# Mutating a minibinder against an alcohol dehydrogenase-like protein

The target is an alcohol dehydrogenase-like C-terminal domain-containing protein from Aspergillaceae, possibly just one domain of it. Its site is mostly helical, mixing aromatic and aliphatic side chains with polar and basic ones.

Target sequence: MGHCLKPRNVATDAVKTSYHAATRRAKVKPGQVAFLFDLGGLGFNALQIVLYRGARVIASDVRAELLDQGAQFGVPREDIVPAGKSVCDFVRERRLQGRIDTTLDFVGMHQTFQDAQHIIRRGGKLLCVGTLDEQNRVDMKIGIQKRLKIVF

Starting 93-residue minibinder: QESFFEKFKRMGDKEIAKLIRNALKRSKKKGGKKSSSEYEELLEKILEGFENGKKKEIIEEINKYFGDLGIEDLEDVKDMLVIAFFNLLRAMQ

Predicted complex (target, then binder):
């Protein structure tokens, strides 16, 4: 009953979580547009899978060095929200309203959850992976008006 | 310019094996971190499957290691390969 691979570690758990998020839960298809919040460990893995599967990625993070990594690893600079730039303003100024099919939120904070609800297209899928903020709340008015699928 | 992912999708087994071998060689030369070592081990097992034609065994091993990811074919293995490869590349930077 021996195994060649060593038992899981922190990287293994991150791989499993990000793989399920980007594949089974998000179900991103070629040609779709995914907006990713946070390019840390989970977000980086999801980024690679989403790009590999042929979807367009638009990425946001407060850390400029992680945005640079996003560019190094396949996100065009025009699809990276500049550090400090409002996500909603970026989407509006780039005329992306109605064009974001899925949001993947690896932060799970109030602000990223609210931003996701505002930028996602009608009928889009809002995926919450991180639930680190006890104050996360579904805005039922926006959710009903847009007919959102909110996935935890 | 064609992205790495577009090239990677068209790679055959020999090209993928060469890519993995080169990445492992670079990572081991630099002396990787502990997390890099674990991605190196995973890549070594995937490489064996591609070189020896025993790719189904790798699918089974990956599913055991990650606790039933639902990986069914080699296209799913390519998702895992992408993750492992790019984490190794990131760690070397």
């Amino acid at each position: 009953m021996g195994h060649c691979l060593k038992p899981r570690n922190v990287a293994t758990d991150a791989v499993k979580t990000s793989y399920h998020a980007a594949t089974r839960r998000a179900k991103v298809k070629p040609g779709q547009v995914a907006f990713l919040f946070d390019l840390g460990g989970l977000g980086f893995n999801a980024l690679q899978i989403v790009l590999y599967r042929g979807a367009r990625v638009i990425a946001s993070d407060v850390r400029a060095e992680l945005l640079d990594q996003g560019a190094q690893f396949g996100v065009p600079r025009e699809d990276i929200v500049p550090a400090g730039k409002s996500v909603c303003d970026f989407v509006r100024e780039r005329r992306l309203q109605g064009r974001i099919d899925t949001t993947l939120d690896f932060v799970g904070m109030h602000q990223t959850f609210q931003d996701a609800q505002h930028i996602i297209r009608r009928g889009g899928k809002l995926l919450c992976v991180g639930t680190l903020d006890e104050q996360n709340r579904v805005d039922m008015k926006i959710g009903i008006q847009k007919r959102l699928k909110i996935v935890f | 310019q064609e992205s790495f992912f577009e090239k990677f999708k068209r790679m055959g087994d020999k090209e993928i094996a060469k890519l993995i071998r080169n990445a492992l060689k670079r990572s081991k030369k630099k002396g990787g971190k502990k997390s890099s070592s674990e991605y190196e081990e995973l890549l070594e097992k995937i490489l064996e499957g591609f070189e020896n034609g025993k790719k189904k065994e790798i699918i089974e091993e990956i599913n055991k290691y990650f606790g039933d990811l639902g990986i069914e074919d080699l296209e799913d293995v390519k998702d895992m390969l992408v993750i492992a490869f790019f984490n190794l590349l990131r760690a070397m930077q």

No binder here was made or assayed: both structures and binding effects are predictions. Each step mutates the parent sequence, meaning the best design so far, and all mutated positions are the binder's.

## Step 1: p.Phe5Ile + p.Phe86Leu + p.Gln93Tyr

This variant's affinity is estimated to be far below that of the parent sequence, and it has no reliable pose. Originally, Phe5 in helix 1 rests on target Leu51 and Tyr52, Phe86 in helix 5 on target Phe44, Gln48 and Phe73, and terminal Gln93 on Phe73. Losing both rings may cost packing, but the effects can't be separated.

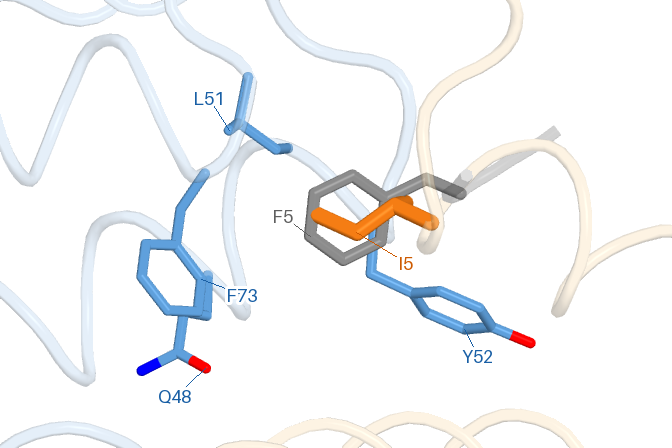
p.Phe5Ile near target Leu51 and Tyr52, with the old side chain gray, the new one orange and target residues blue. Dashes in these pictures mark polar contacts in a single prediction; the text follows the consensus of the predictions, so the two can differ.

## Step 2: p.Gly67Ala + p.Arg90Tyr

These mutations are expected to weaken binding greatly. Loop residue Gly67 grazes target Lys16, while Arg90 in helix 5 lies against target Phe44, Gln69 and Phe73. The variant can't be placed confidently; a stiffer loop or a rigid ring at 90 could be responsible.

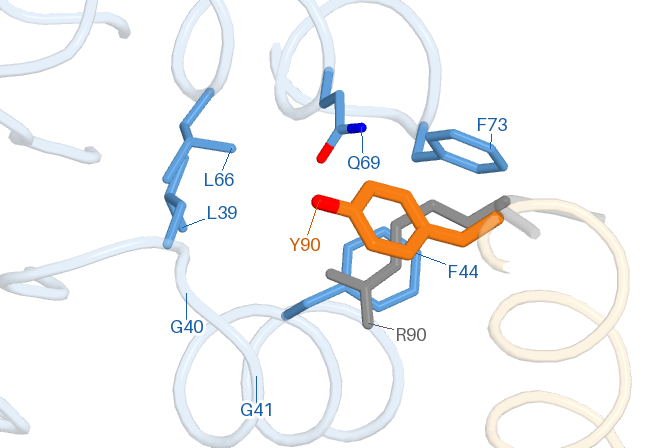
p.Arg90Tyr, laid onto the earlier pose, with target Phe44, Gln69 and Phe73.

## Step 3: p.Asp76Met + p.Phe86Asp + p.Arg90Leu

Put simply, the modelled binder sticks far less tightly. The pose shifts: Asp86 abandons the aromatic patch for a salt bridge with target Arg8, Leu90 meets target Gln72 and Phe73, and Met76 only brushes target Tyr19. Burying a carboxylate against phenylalanines is costly, which may explain the move.

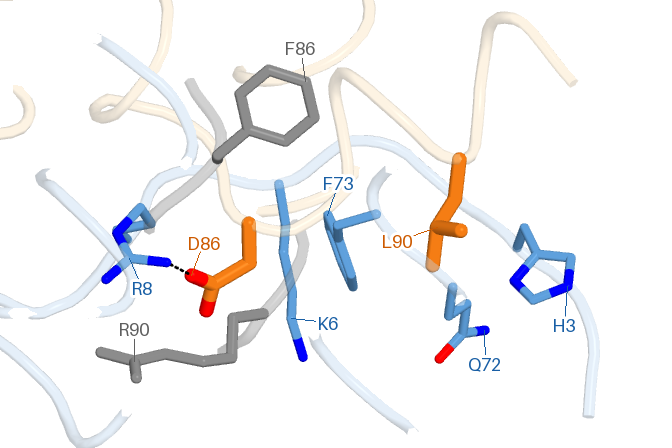
p.Arg90Leu and p.Phe86Asp with target Lys6, Arg8, Gln72 and Phe73, the old binder laid onto the new pose.

## Step 4: p.Phe8Tyr + p.Glu41Lys + p.Phe86Ser

With the parent sequence as baseline, this set sharply lowers predicted affinity, leaving no dependable pose. Phe8 had leaned on target Tyr52, and Glu41 in helix 3 hardly reached the target. Small, polar serine at 86 is a plausible culprit, since it would cover little of the aromatic patch.

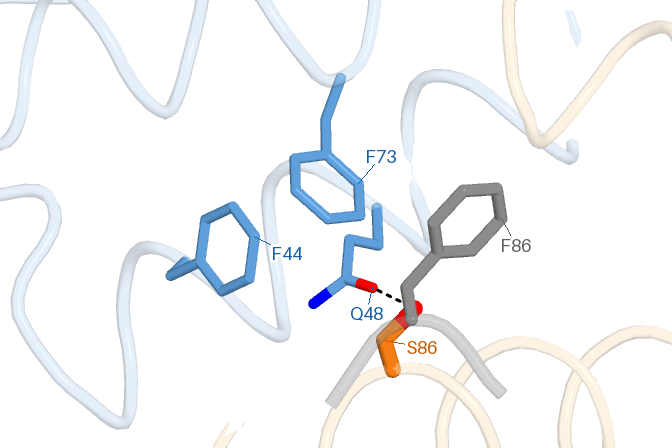
p.Phe86Ser with target Phe44, Gln48 and Phe73.

## Step 5: p.Lys64Asn + p.Phe66Gln + p.Asp79Trp

Computed affinity drops steeply. Loop residue 66 leaves target Thr12 and Val15 to hydrogen-bond with target Arg8. In helix 5, Trp79 keeps target Tyr52 but loses Tyr19 and the salt bridge to Arg53. Position 64 has no stable contact either way, so the lost nonpolar packing and charge pairing are likelier causes.

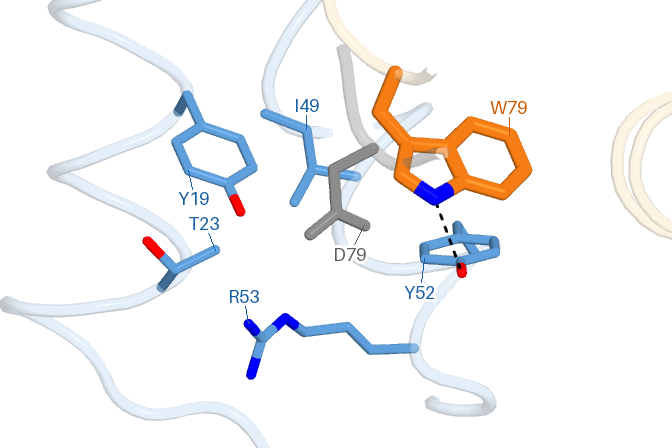
p.Asp79Trp with target Tyr19, Tyr52 and Arg53.

## Step 6: p.Lys64Leu + p.Lys78His

Under these mutations, predicted binding is about the same, and the parent sequence stays. Position 64 remains off the interface. His78 in helix 5 packs against target Tyr52 as lysine did and adds a hydrogen bond to it, perhaps offset by binder Lys45 and Tyr65 slipping off target Leu5.

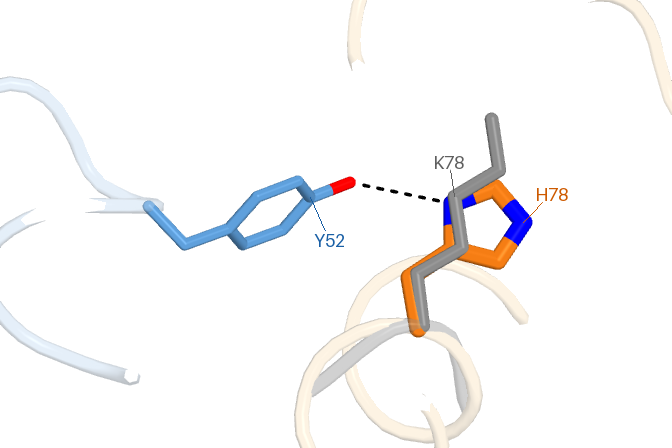
p.Lys78His beside target Tyr52.

## Step 7: p.Gly70Trp + p.Asp76Ile + p.Leu89Thr

Estimated affinity is much lower than the parent sequence's, with no trustworthy pose. All three original residues only skim the target: Gly70 at Arg24, Asp76 at Tyr19 and Arg53, and Leu89 at Phe73. Such light contacts explain little, though the loop may need glycine's flexibility.

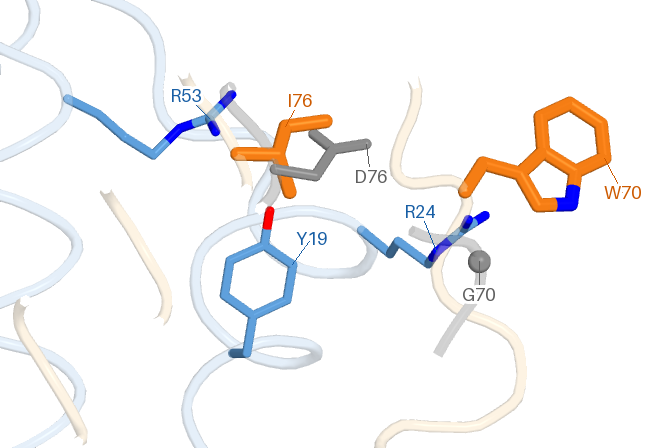
p.Asp76Ile and p.Gly70Trp with target Tyr19, Arg24 and Arg53.

## Step 8: p.Asp68Gly + p.Arg90Lys

This pair is expected to improve binding, and the variant becomes the parent sequence. Lys90 keeps arginine's contacts with target Phe44, Gln69 and Phe73. Loop position 68 now grazes target His20 instead of Arg24, and binder Asp76 gains a hydrogen bond to target Tyr19. Glycine may let the loop settle, but neither mutation is tested alone.

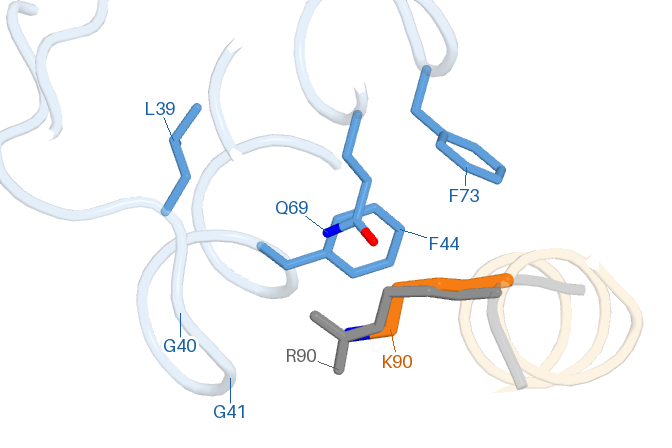
p.Arg90Lys with target Phe44, Gln69 and Phe73.

## Step 9: p.Phe66Tyr + p.Val82Phe

In the prediction, this binder holds on far less tightly and finds no convincing pose. Phe66 had covered target Thr12 and Val15, while Val82 in helix 5 sat against target Gln48 and Tyr52. Both replacements are larger, so crowding is possible.

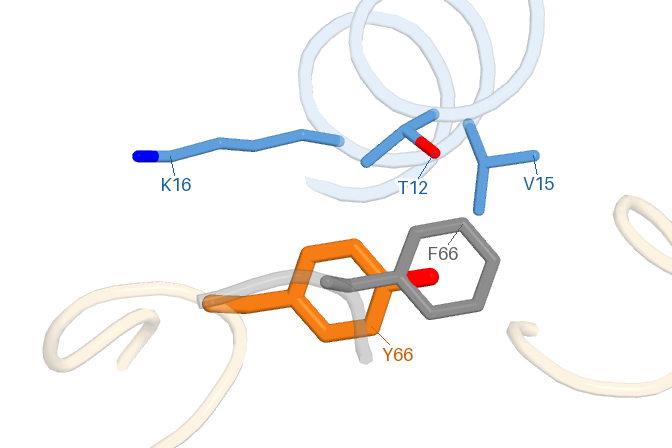
p.Phe66Tyr with target Thr12, Val15 and Lys16.

## Step 10: p.Val82Phe + p.Ile83Leu

Relative to the parent sequence, these greatly lower computed affinity, and the pose is again uncertain. Ile83 had fitted against target Val15, Asn45 and Ile49. Leucine's different branching might fit less well, but suspicion grows around p.Val82Phe, shared with step 9.

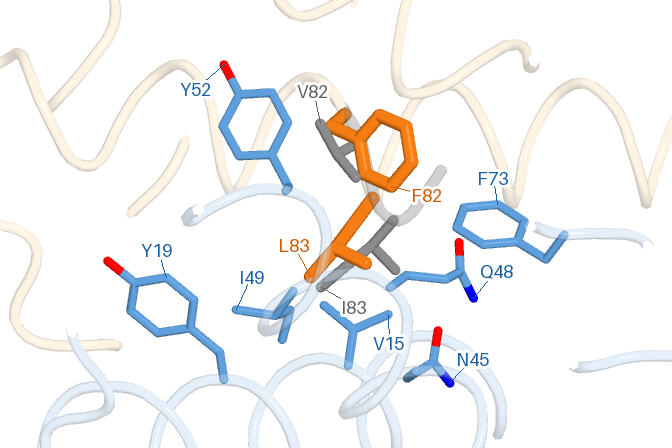
p.Ile83Leu and p.Val82Phe with target Val15, Asn45, Gln48, Ile49 and Tyr52.

## Step 11: p.Lys7Arg + p.Lys28Phe + p.Phe66Tyr

Predicted affinity decreases. Positions 7 and 28 make no lasting target contact. Tyr66 keeps target Val15 but trades Thr12 for Lys16, and binder Leu69 loses its backbone hydrogen bond to target His20. The added hydroxyl may nudge the loop out of place.

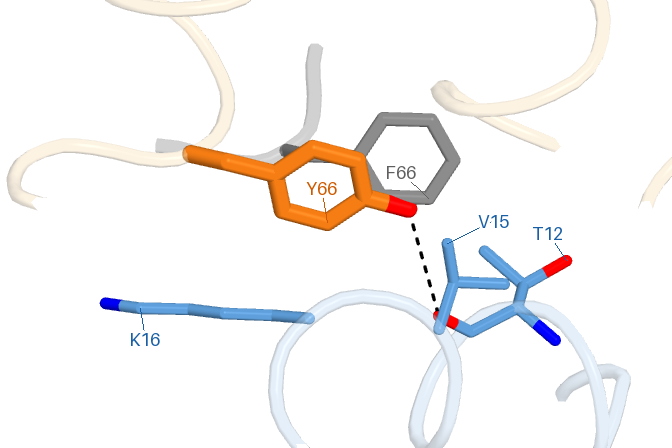
p.Phe66Tyr with target Thr12, Val15 and Lys16.

## Step 12: p.Ile71Val + p.Asp76Glu

With this pair, modelled binding is worse. Shortening loop residue 71 leaves it scarcely touching target Tyr19. The longer Glu76 swaps a hydrogen bond to Tyr19 for a salt bridge with target Arg24, while binder Leu69 loses its backbone bond to that arginine. The new charge pair apparently doesn't compensate.

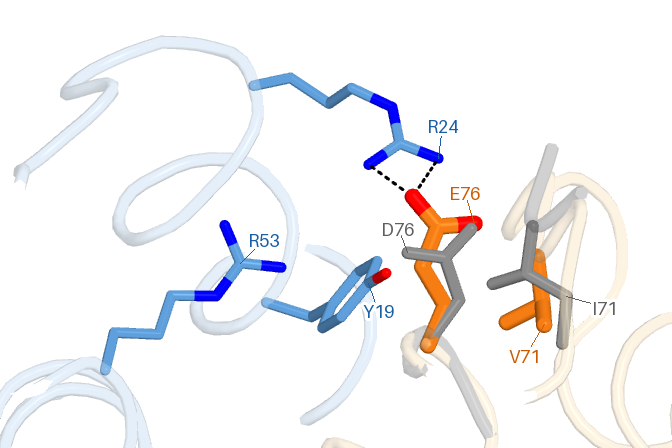
p.Asp76Glu and p.Ile71Val with target Tyr19, Arg24 and Arg53.

## Step 13: p.Phe8Leu + p.Leu69Ile + p.Phe86Ile

Affinity is estimated to exceed that of the parent sequence, so all three carry forward. Leu8 still meets target Tyr52, and Ile86 still covers target Phe44, Gln48 and Phe73. Ile69 stops packing against target His20 but keeps its other contacts. Rings seem unnecessary at 8 and 86, though the contacts don't account for the gain.

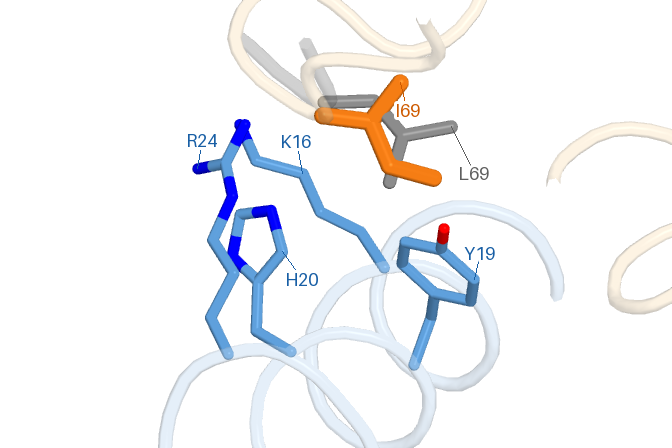
p.Leu69Ile with target Lys16, Tyr19, His20 and Arg24.

## Step 14: p.Val82Phe + p.Ile86Met

These are expected to weaken binding substantially. Both positions keep their target partners, but binder Glu38 loses target Asn9 and Ala11, while binder Leu89 gains target Phe73. A bulky ring at 82 might tilt the binder; every variant carrying it fares far worse.

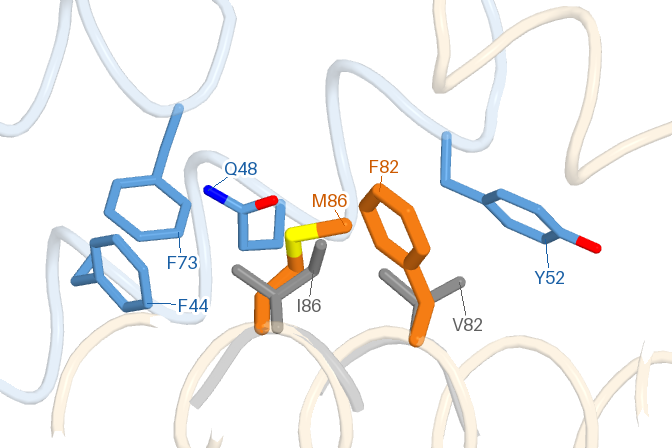
p.Ile86Met and p.Val82Phe with target Phe44, Gln48, Tyr52 and Phe73.

## Step 15: p.Glu2Arg + p.Ile86Met

In short, this binder is predicted to stick more tightly, and it becomes the parent sequence. Flexible, nonpolar Met86 covers the same patch as isoleucine. Arg2 makes no persistent contact, but neighboring Gln1 gains a hydrogen bond to target Gln48. Either mutation could help, and methionine's presence here points further to Phe82 as the problem in step 14.

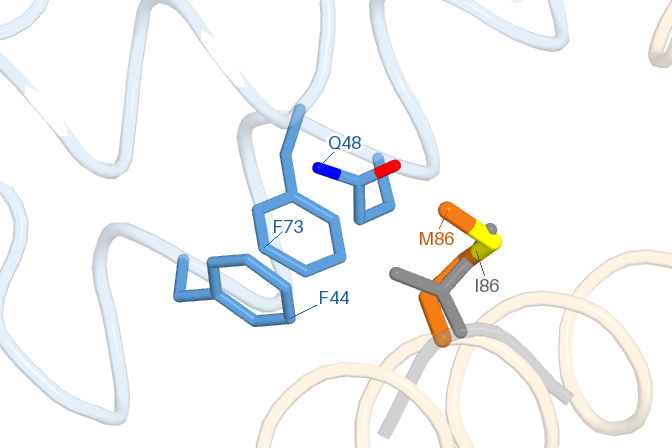
p.Ile86Met with target Phe44, Gln48 and Phe73.

## Step 16: p.Leu8Ser + p.Glu41Phe + p.Tyr65Trp

Against the parent sequence, this set lowers predicted affinity. Ser8 scarcely reaches target Tyr52, and binder Gln1 loses its bond to target Gln48. Position 41 stays clear of the target, and Trp65, like tyrosine, only brushes target Lys6 and Thr12. Lost packing at 8 is the simplest inference.

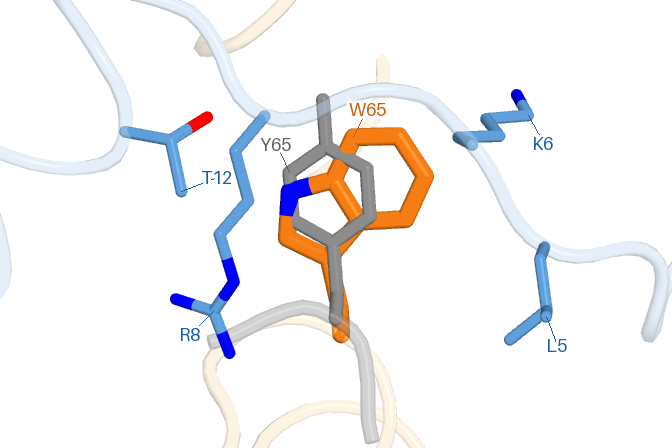
p.Tyr65Trp with target Leu5, Lys6, Arg8 and Thr12.

## What this target wants from a binder

The best design comes from step 15 and carries p.Glu2Arg + p.Phe8Leu + p.Asp68Gly + p.Leu69Ile + p.Phe86Met + p.Arg90Lys. It is predicted to bind far better than the start, with a confidently modelled interface.

Final sequence: QRSFFEKLKRMGDKEIAKLIRNALKRSKKKGGKKSSSEYEELLEKILEGFENGKKKEIIEEINKYFGGIGIEDLEDVKDMLVIAFMNLLKAMQ

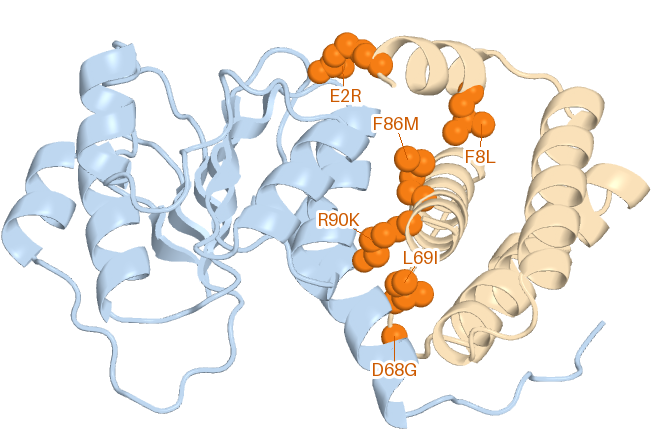
The final complex, with the target pale blue, the binder pale orange and side chains that differ from the start as orange spheres.

Mutations always came in groups, so individual preferences are inferences. Helix 5 carries much of the interface, where the predictions favor compact Val82 and Ile83, methionine or isoleucine at 86 against target Phe44 and Phe73, and lysine's long, flexible chain at 90. They also favor keeping Asp76 and Asp79, which both pair with target Arg53 in the final model.

In the preceding loop, they favor nonpolar Phe66, Ile69 and Ile71 along target Val15 and Tyr19, with glycines at 67, 68 and 70 and backbone hydrogen bonds to target Lys16, His20 and Arg24. In helix 1, hydrophobic Phe5 and Leu8 cover target Tyr52.

The predictions argue against phenylalanine at 82, small polar residues at 8 or 86, glutamine or tyrosine at 66, and tryptophan in place of the charge at 79.